Interviewer: The target is a DUF4251 domain-containing protein from Bacteroides.

Target sequence: MKKYIVFLIATLFCIEGFAQDEKKSKEELWNQIQTEVTENKSFKVEVTQATPFRGRTIHPSSIYSIEVRNDSLYSYLPYYGRATNIAYGGRDGLTFDAKLKSYKIDKVKDNRISLTLKADSSDDYYRYIITIFSNGSVSFDVIGVNRESISFLGDYISNQKEDSK

Starting binder: QEYYYDQFGRGFTEREFREYLENRAEQFERAAKDADVDDEETEEDAREFMERFMENFEEQMRRYRERQQQ

The two are predicted to dock like this:
Amino acid sequence: MKKYIVFLIATLFCIEGFAQDEKKSKEELWNQIQTEVTENKSFKVEVTQATPFRGRTIHPSSIYSIEVRNDSLYSYLPYYGRATNIAYGGRDGLTFDAKLKSYKIDKVKDNRISLTLKADSSDDYYRYIITIFSNGSVSFDVIGVNRESISFLGDYISNQKEDSK
Amino acid sequence: QEYYYDQFGRGFTEREFREYLENRAEQFERAAKDADVDDEETEEDAREFMERFMENFEEQMRRYRERQQQ
Repeated sequence: MKKYIVFLIATLFCIEGFAQDEKKSKEELWNQIQTEVTENKSFKVEVTQATPFRGRTIHPSSIYSIEVRNDSLYSYLPYYGRATNIAYGGRDGLTFDAKLKSYKIDKVKDNRISLTLKADSSDDYYRYIITIFSNGSVSFDVIGVNRESISFLGDYISNQKEDSK
Repeated sequence: QEYYYDQFGRGFTEREFREYLENRAEQFERAAKDADVDDEETEEDAREFMERFMENFEEQMRRYRERQQQ
């Protein structure tokens, strides 16, 4: 009985040490996200799911993303909706590059950042409503004037490592 | 011109819109829980998300209606 207690205590110490290393790594990620989003205004999100206004959630097989860099939005997103509702000369998808009209931090909490982007394309006016969680998960909605809203889930991708050479 | 957006933007009932928003709030809460946000904070965050979404959605609908009336 005593030797099982000693073994259990030693196991708990190993678990605590492992949990402490994980906590430190998560804190470093969150600090990096906060710096990149609020100070550098430079970040990238890769999409994992898209949910149209009508219909089921879709898991795209292609790599889609948004990137904010140098006061510009680089949008490469699918759009799942009725194409017949798009104005003459419209295109499928939410693929465009535009200088941001607005980059607004709405709230910063211990475990998330909320922000709103405004960007215009040749055929619509968009608001990207974005929430970035401390674990790197991202939820965002794209709200246009001339088309139904669509939502996305994705993963935060740090671009600082790739910028250094 | 506005016909496509009007039909698209007005082609849903209040019930359908409410169901969409409830589904989005649930998805948001699930993401928050996966990020270890506690249950009480998760509910507050979902309410805040809904408020942010509605503010932006209503403004875009207002802009659509103004363009229809030109």

All structures and binding changes here are computed predictions, unconfirmed by measurement.

What does changing the binder's phenylalanine 53 to glycine do to the strength of the complex?

Designer: Nothing notable is predicted. The ring, in the second helix, packs against target Asp141 and Ile143, while glycine holds no steady contact. The pose shifts and binder Glu16 pairs with target Arg54, so new contacts may offset the loss. The starting binder remains the baseline.

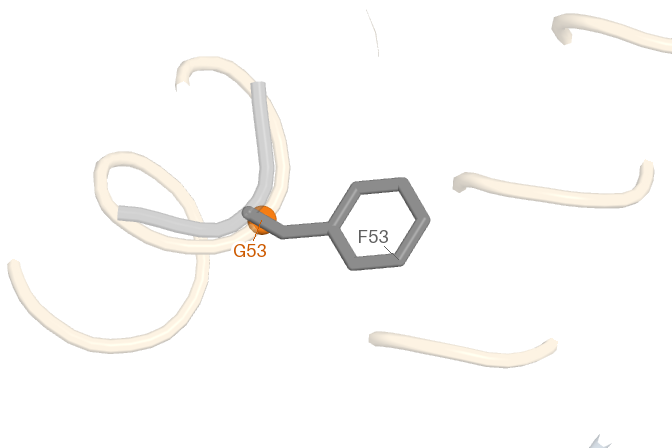
Phenylalanine 53 to glycine, with the old side chain gray, the new residue orange and no target residue (blue in these close-ups) near enough to draw. In every panel, a dashed line is a polar contact in that particular model; the description keeps to bonds found in a majority of the models.

Interviewer: What is your estimate for alanine 32 to arginine?

Designer: It weakens binding, by this estimate. Both residues pack on target Phe133 from the first helix, but binder Phe49 loses target Asp141. A long, charged side chain may fit poorly against that aromatic ring.

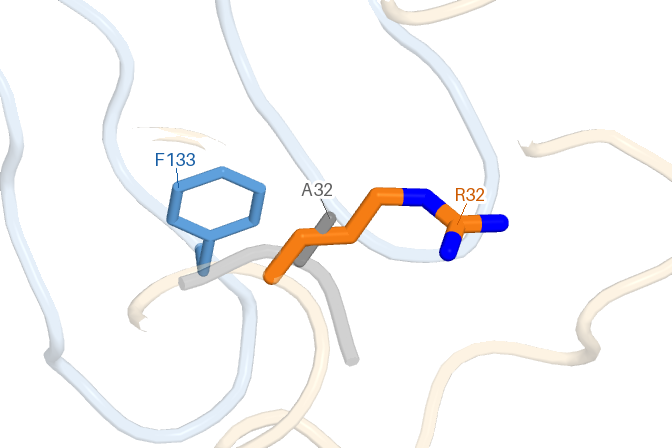
Alanine 32 to arginine, beside target Phe133.

Interviewer: With tyrosine 5 to isoleucine, phenylalanine 8 to histidine, aspartate 34 to glycine and alanine 35 to threonine, would the complex be more or less stable?

Designer: About equally stable, as modelled. Position 5 has no lasting contact either way, and loop position 8 trades target Arg82, Arg147 and Glu148 for Thr84. Binder Gly34 loses a backbone hydrogen bond to target Asn135, while binder Thr35 keeps alanine's packing on Phe133 and Asn135.

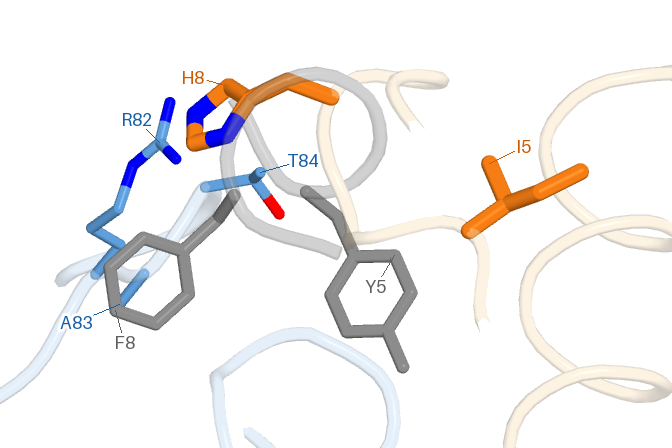
Phenylalanine 8 to histidine and tyrosine 5 to isoleucine, with target Arg82, Ala83 and Thr84.

Interviewer: Tell me whether phenylalanine 8 to leucine, glycine 11 to tryptophan, glutamate 48 to aspartate and glutamine 60 to glutamate affect binding.

Designer: They seem to: predicted binding weakens. Binder Trp11 gains target Arg82, which Leu8 gives up. The shorter Asp48 keeps its salt bridge to target Lys107 but loses Arg112. Binder Glu60 exchanges hydrogen bonds to the backbone of target Tyr125 and Ile143 for a salt bridge with Arg127. This mutant can't separate their effects.

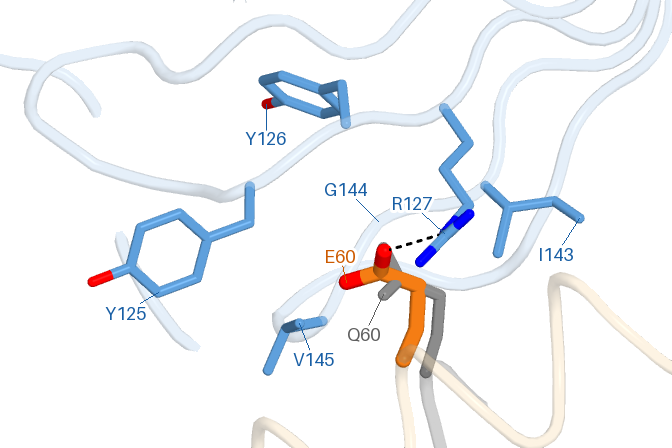
Glutamine 60 to glutamate, near target Tyr125, Arg127 and Ile143.

Interviewer: What does glutamine 60 to glutamate do alone?

Designer: It weakens the modelled complex. Glutamate cannot donate hydrogen bonds as glutamine does, and it also loses packing on target Gly144 and Val145. Despite the bridge to Arg127, I infer that a negative charge sits badly against this backbone and its nonpolar neighbours.

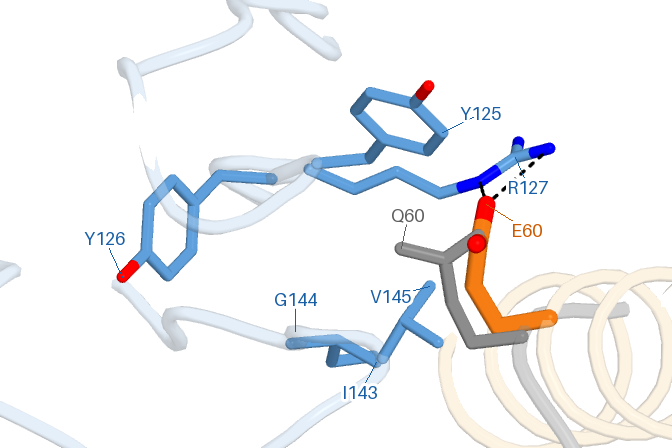
Glutamine 60 to glutamate, with target Arg127, Ile143 and Val145.

Interviewer: Would you expect glutamate 59 to methionine to strengthen, weaken or preserve binding?

Designer: Preserve it, by this estimate. Both side chains lie against target Arg127, so that contact apparently needs no negative charge.

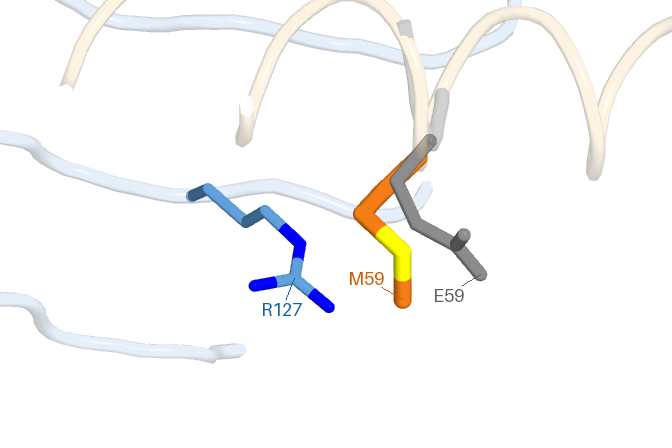
Glutamate 59 to methionine, beside target Arg127.

Interviewer: How stable would the complex be with aspartate 36 to asparagine, glutamate 48 to isoleucine, arginine 52 to lysine and glutamine 60 to valine?

Designer: About as stable as the baseline, in the prediction. Binder Asn36 loses a salt bridge to target Lys26, and Ile48 loses those to Lys107 and Arg112. Binder Lys52 still pairs with target Asp106 but drops arginine's hydrogen bonds. Binder Val60 packs on target Arg127, Ile143 and Val145, suggesting that glutamine's hydrogen bonds are dispensable in this combination.

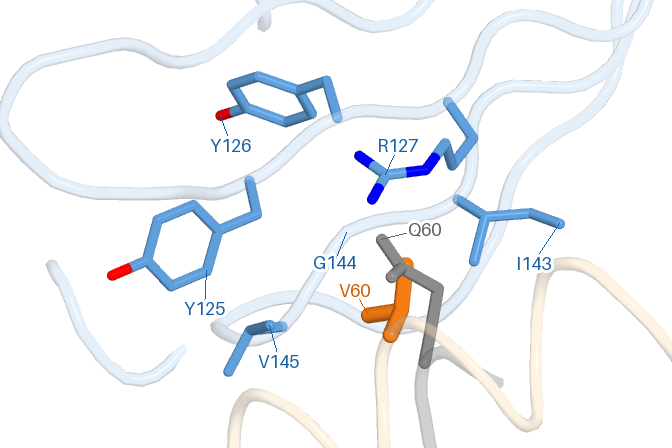
Glutamine 60 to valine, near target Arg127, Ile143 and Val145.

Interviewer: Does aspartate 38 to serine affect binding?

Designer: It seems to: predicted binding improves, and this mutant becomes the baseline. Neither residue steadily touches the target from the loop between the helices. Binder Glu48 swaps target Arg112 for Lys109, but the contacts don't explain the gain.

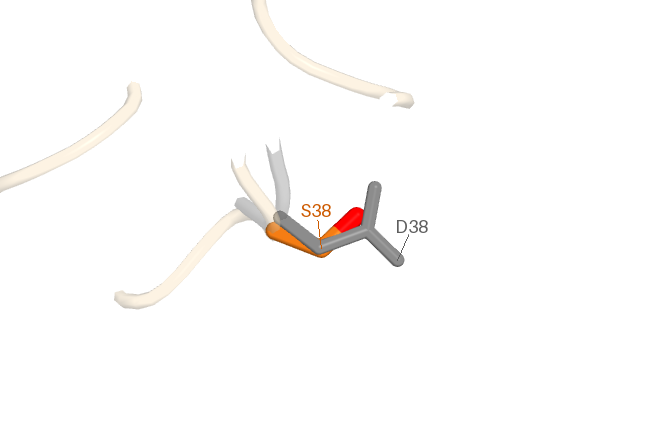
Aspartate 38 to serine, with no target residue close enough to draw.

Interviewer: What does alanine 35 to valine do to the complex?

Designer: It weakens it greatly, in the model. Alanine rests on target Phe133, whereas valine finds no stable partner. Binder Gly11 and Arg52 also lose hydrogen bonds to target Arg54 and Ile130, so the disturbance appears to spread.

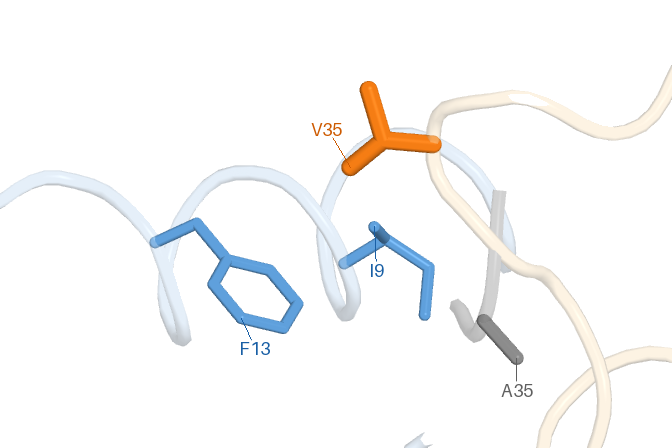
Alanine 35 to valine, with target Ile9 and Phe13.

Interviewer: What is your best estimate for arginine 10 to isoleucine?

Designer: Binding is preserved, by this estimate. Arginine, on the binder's second strand, only grazes target Arg54 and Arg82. Isoleucine packs on both, without a predicted benefit.

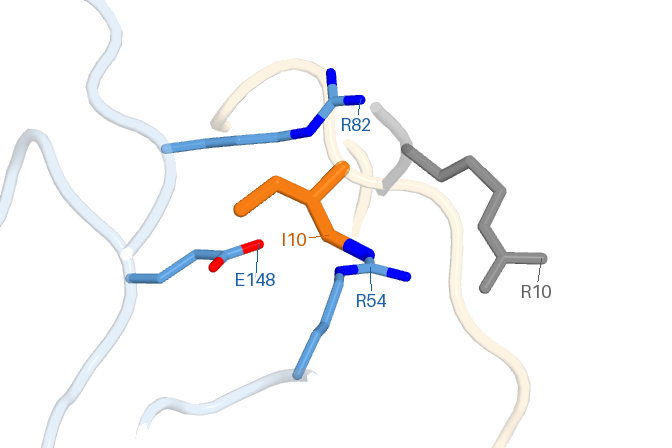
Arginine 10 to isoleucine, near target Arg54, Arg82 and Glu148.

Interviewer: Would tyrosine 4 to serine, phenylalanine 49 to tyrosine, asparagine 56 to glutamate and glutamate 59 to glutamine make the complex more or less stable?

Designer: It is predicted to be about equally stable. Binder Tyr49 adds a hydrogen bond to target Asp141, and Glu56 turns a hydrogen bond with target Arg127 into a salt bridge. Binder Gln59 leaves Arg127, and Ser4 gives up only glancing contacts.

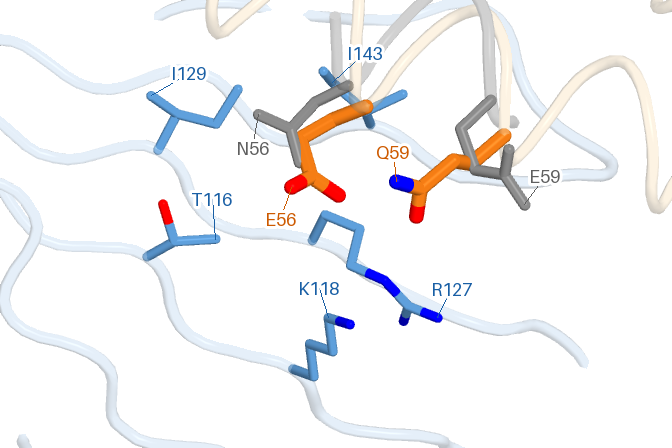
Asparagine 56 to glutamate and glutamate 59 to glutamine, near target Lys118, Arg127 and Ile129.

Interviewer: Tell me whether tyrosine 4 to proline, tyrosine 20 to valine, glutamate 41 to leucine and glutamate 59 to aspartate affect binding.

Designer: They seem to: predicted binding weakens sharply. Binder Val20 still meets target Phe53, Asp59 gains a salt bridge with target Arg127, and positions 4 and 41 had little contact to lose. Yet the pose shifts, and binder Arg24 loses its hydrogen bond to target Ser139. Proline could disturb the first strand, and valine and aspartate suit helices poorly, but no cause is isolated.

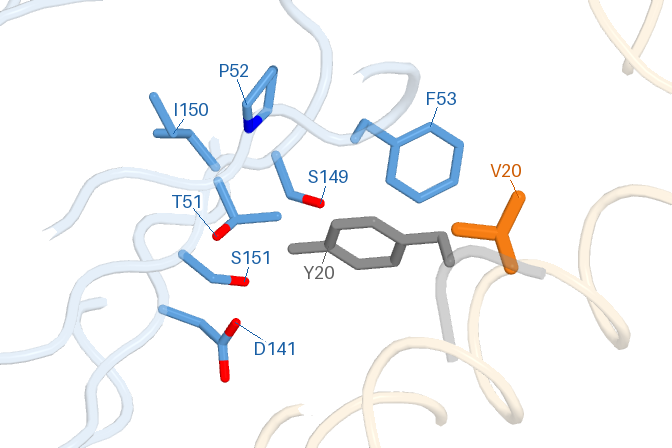
Tyrosine 20 to valine, near target Pro52, Phe53 and Asp141.

Interviewer: What do glycine 11 to histidine, phenylalanine 57 to methionine, glutamate 59 to isoleucine and arginine 67 to glutamate do together?

Designer: Nothing notable, as computed. Binder His11 loses the backbone hydrogen bond to target Arg54, and Glu67 mostly withdraws from target Tyr125. Binder Met57 packs more fully on target Ile143, and Ile59 keeps Arg127. The changes may balance.

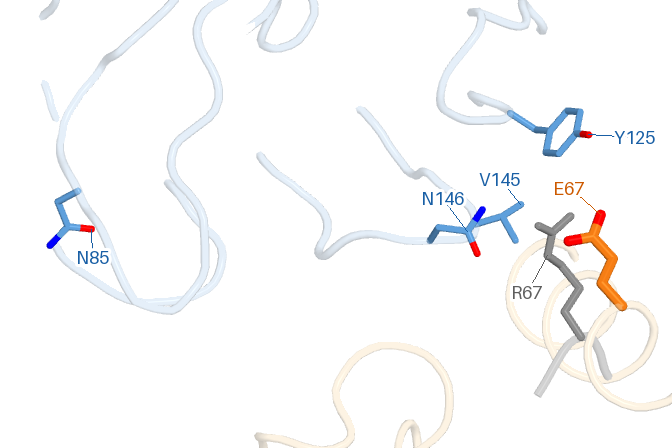
Arginine 67 to glutamate, near target Tyr125, Val145 and Asn146.

Interviewer: Could you estimate the effect of phenylalanine 8 to methionine, glutamate 16 to lysine, phenylalanine 28 to leucine and glutamine 60 to alanine?

Designer: They strengthen binding, by this estimate, and all are carried into the new baseline. Binder Lys16 packs on target Phe53 and Arg54, where glutamate only brushed Arg54. Binder Leu28 keeps target Thr131 and Phe133, while Met8 grazes Thr84. Binder Ala60 surrenders glutamine's hydrogen bonds and most of its packing, so glutamate's trouble there was more plausibly its charge. No single substitution can take the credit.

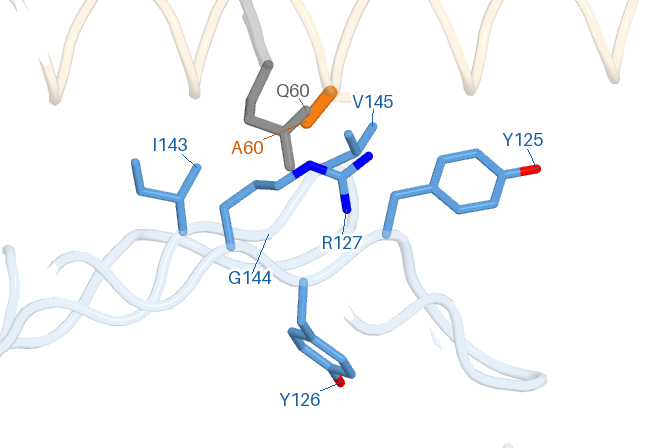
Glutamine 60 to alanine, near target Tyr125, Arg127 and Val145.

Interviewer: If alanine 35 to valine went into this baseline, would the complex be more or less stable?

Designer: Less stable, the model says. Valine now reaches target Asn111 and Asn135 as well as Phe133, but binder Leu28 loses target Thr131 and Val37 loses Phe133. It may displace its neighbours, although size alone is a doubtful explanation, since similarly shaped threonine was tolerated in a combined mutant.

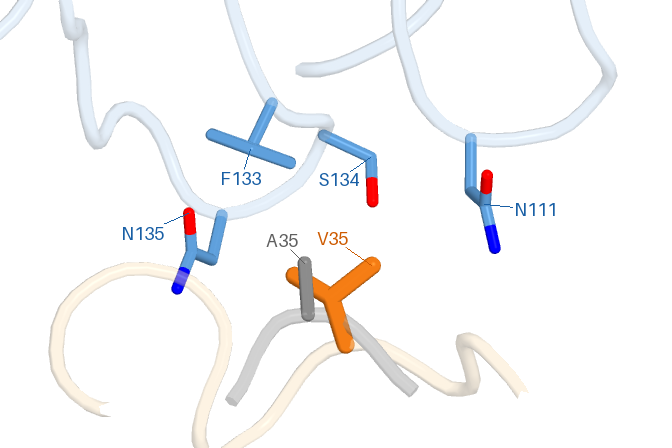
Alanine 35 to valine, beside target Asn111, Phe133 and Asn135.

Interviewer: Does arginine 10 to isoleucine affect binding in this background?

Designer: It doesn't appear to, in the prediction. A faint touch on target Arg82 becomes packing on Arg82, Ala83, Thr84 and Arg147. Again, extra contact here brings no evident gain.

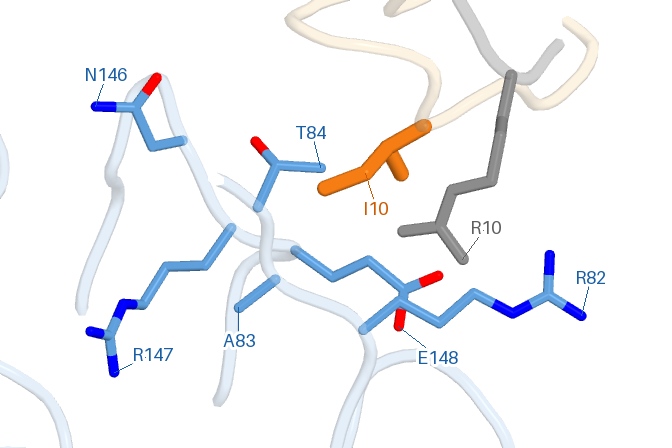
Arginine 10 to isoleucine, near target Arg82, Thr84 and Arg147.

Interviewer: What do methionine 8 to lysine, asparagine 23 to glutamine, glutamine 27 to leucine and asparagine 56 to valine do to the complex?

Designer: They weaken it, as modelled. Binder Lys8, Gln23 and Val56 gain packing on target Thr84, Thr51 and Ile143, respectively. However, binder Leu27 cannot keep glutamine's hydrogen bond to Thr51, and Arg52 loses its bond to the backbone of target Leu115. Those losses may outweigh the packing.

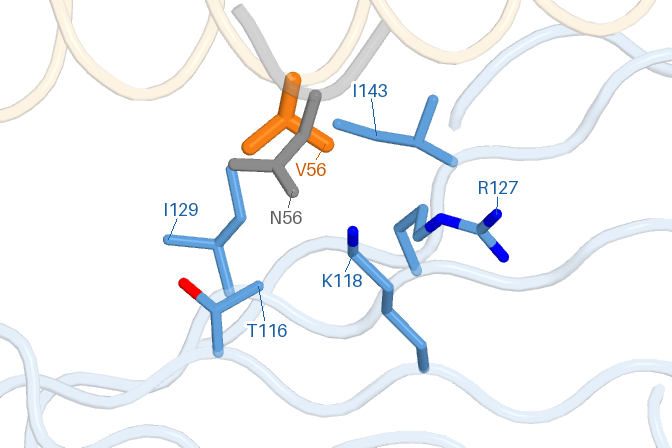
Asparagine 56 to valine, near target Arg127, Ile129 and Ile143.

Interviewer: Which design comes out best overall?

Designer: The one combining Ser38 with Met8, Lys16, Leu28 and Ala60. It is predicted to bind better than the start, with a confidently modelled interface.

Final binder: QEYYYDQMGRGFTERKFREYLENRAEQLERAAKDADVSDEETEEDAREFMERFMENFEEAMRRYRERQQQ

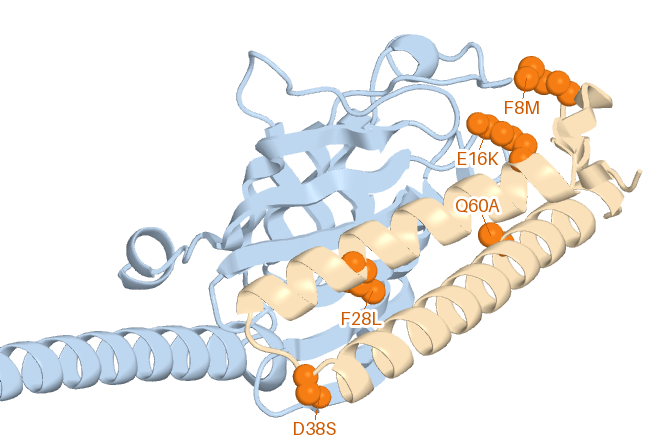
The final complex, with the target pale blue, the binder pale orange and substituted side chains as orange spheres.

Interviewer: What does this target want from a binder?

Designer: The predictions favor nonpolar packing around two target rings: binder Leu28, Ala31, Ala32, Ala35 and Val37 around Phe133, and binder Phe12, Phe17, Tyr20 and the chain of Lys16 around the target's Phe53. Binder Phe49, Phe53, Phe57 and Tyr64 cover the stretch formed by target Ile129, Ile143 and Val145, though the binder's Phe53 appears replaceable.

The best model also matches charges, pairing binder Arg24 and Arg52 with target Asp141 and Asp106, and binder Glu41, Asp45 and Glu48 with target Arg112 or Lys107. Not all of these pairs were tested, and some seem expendable.

The predictions favor serine at binder position 38 and an uncharged residue at 60, and leave latitude at 10 and 59. They argue against arginine at 32, valine at 35, glutamate at 60, and assuming that added contacts will improve predicted binding.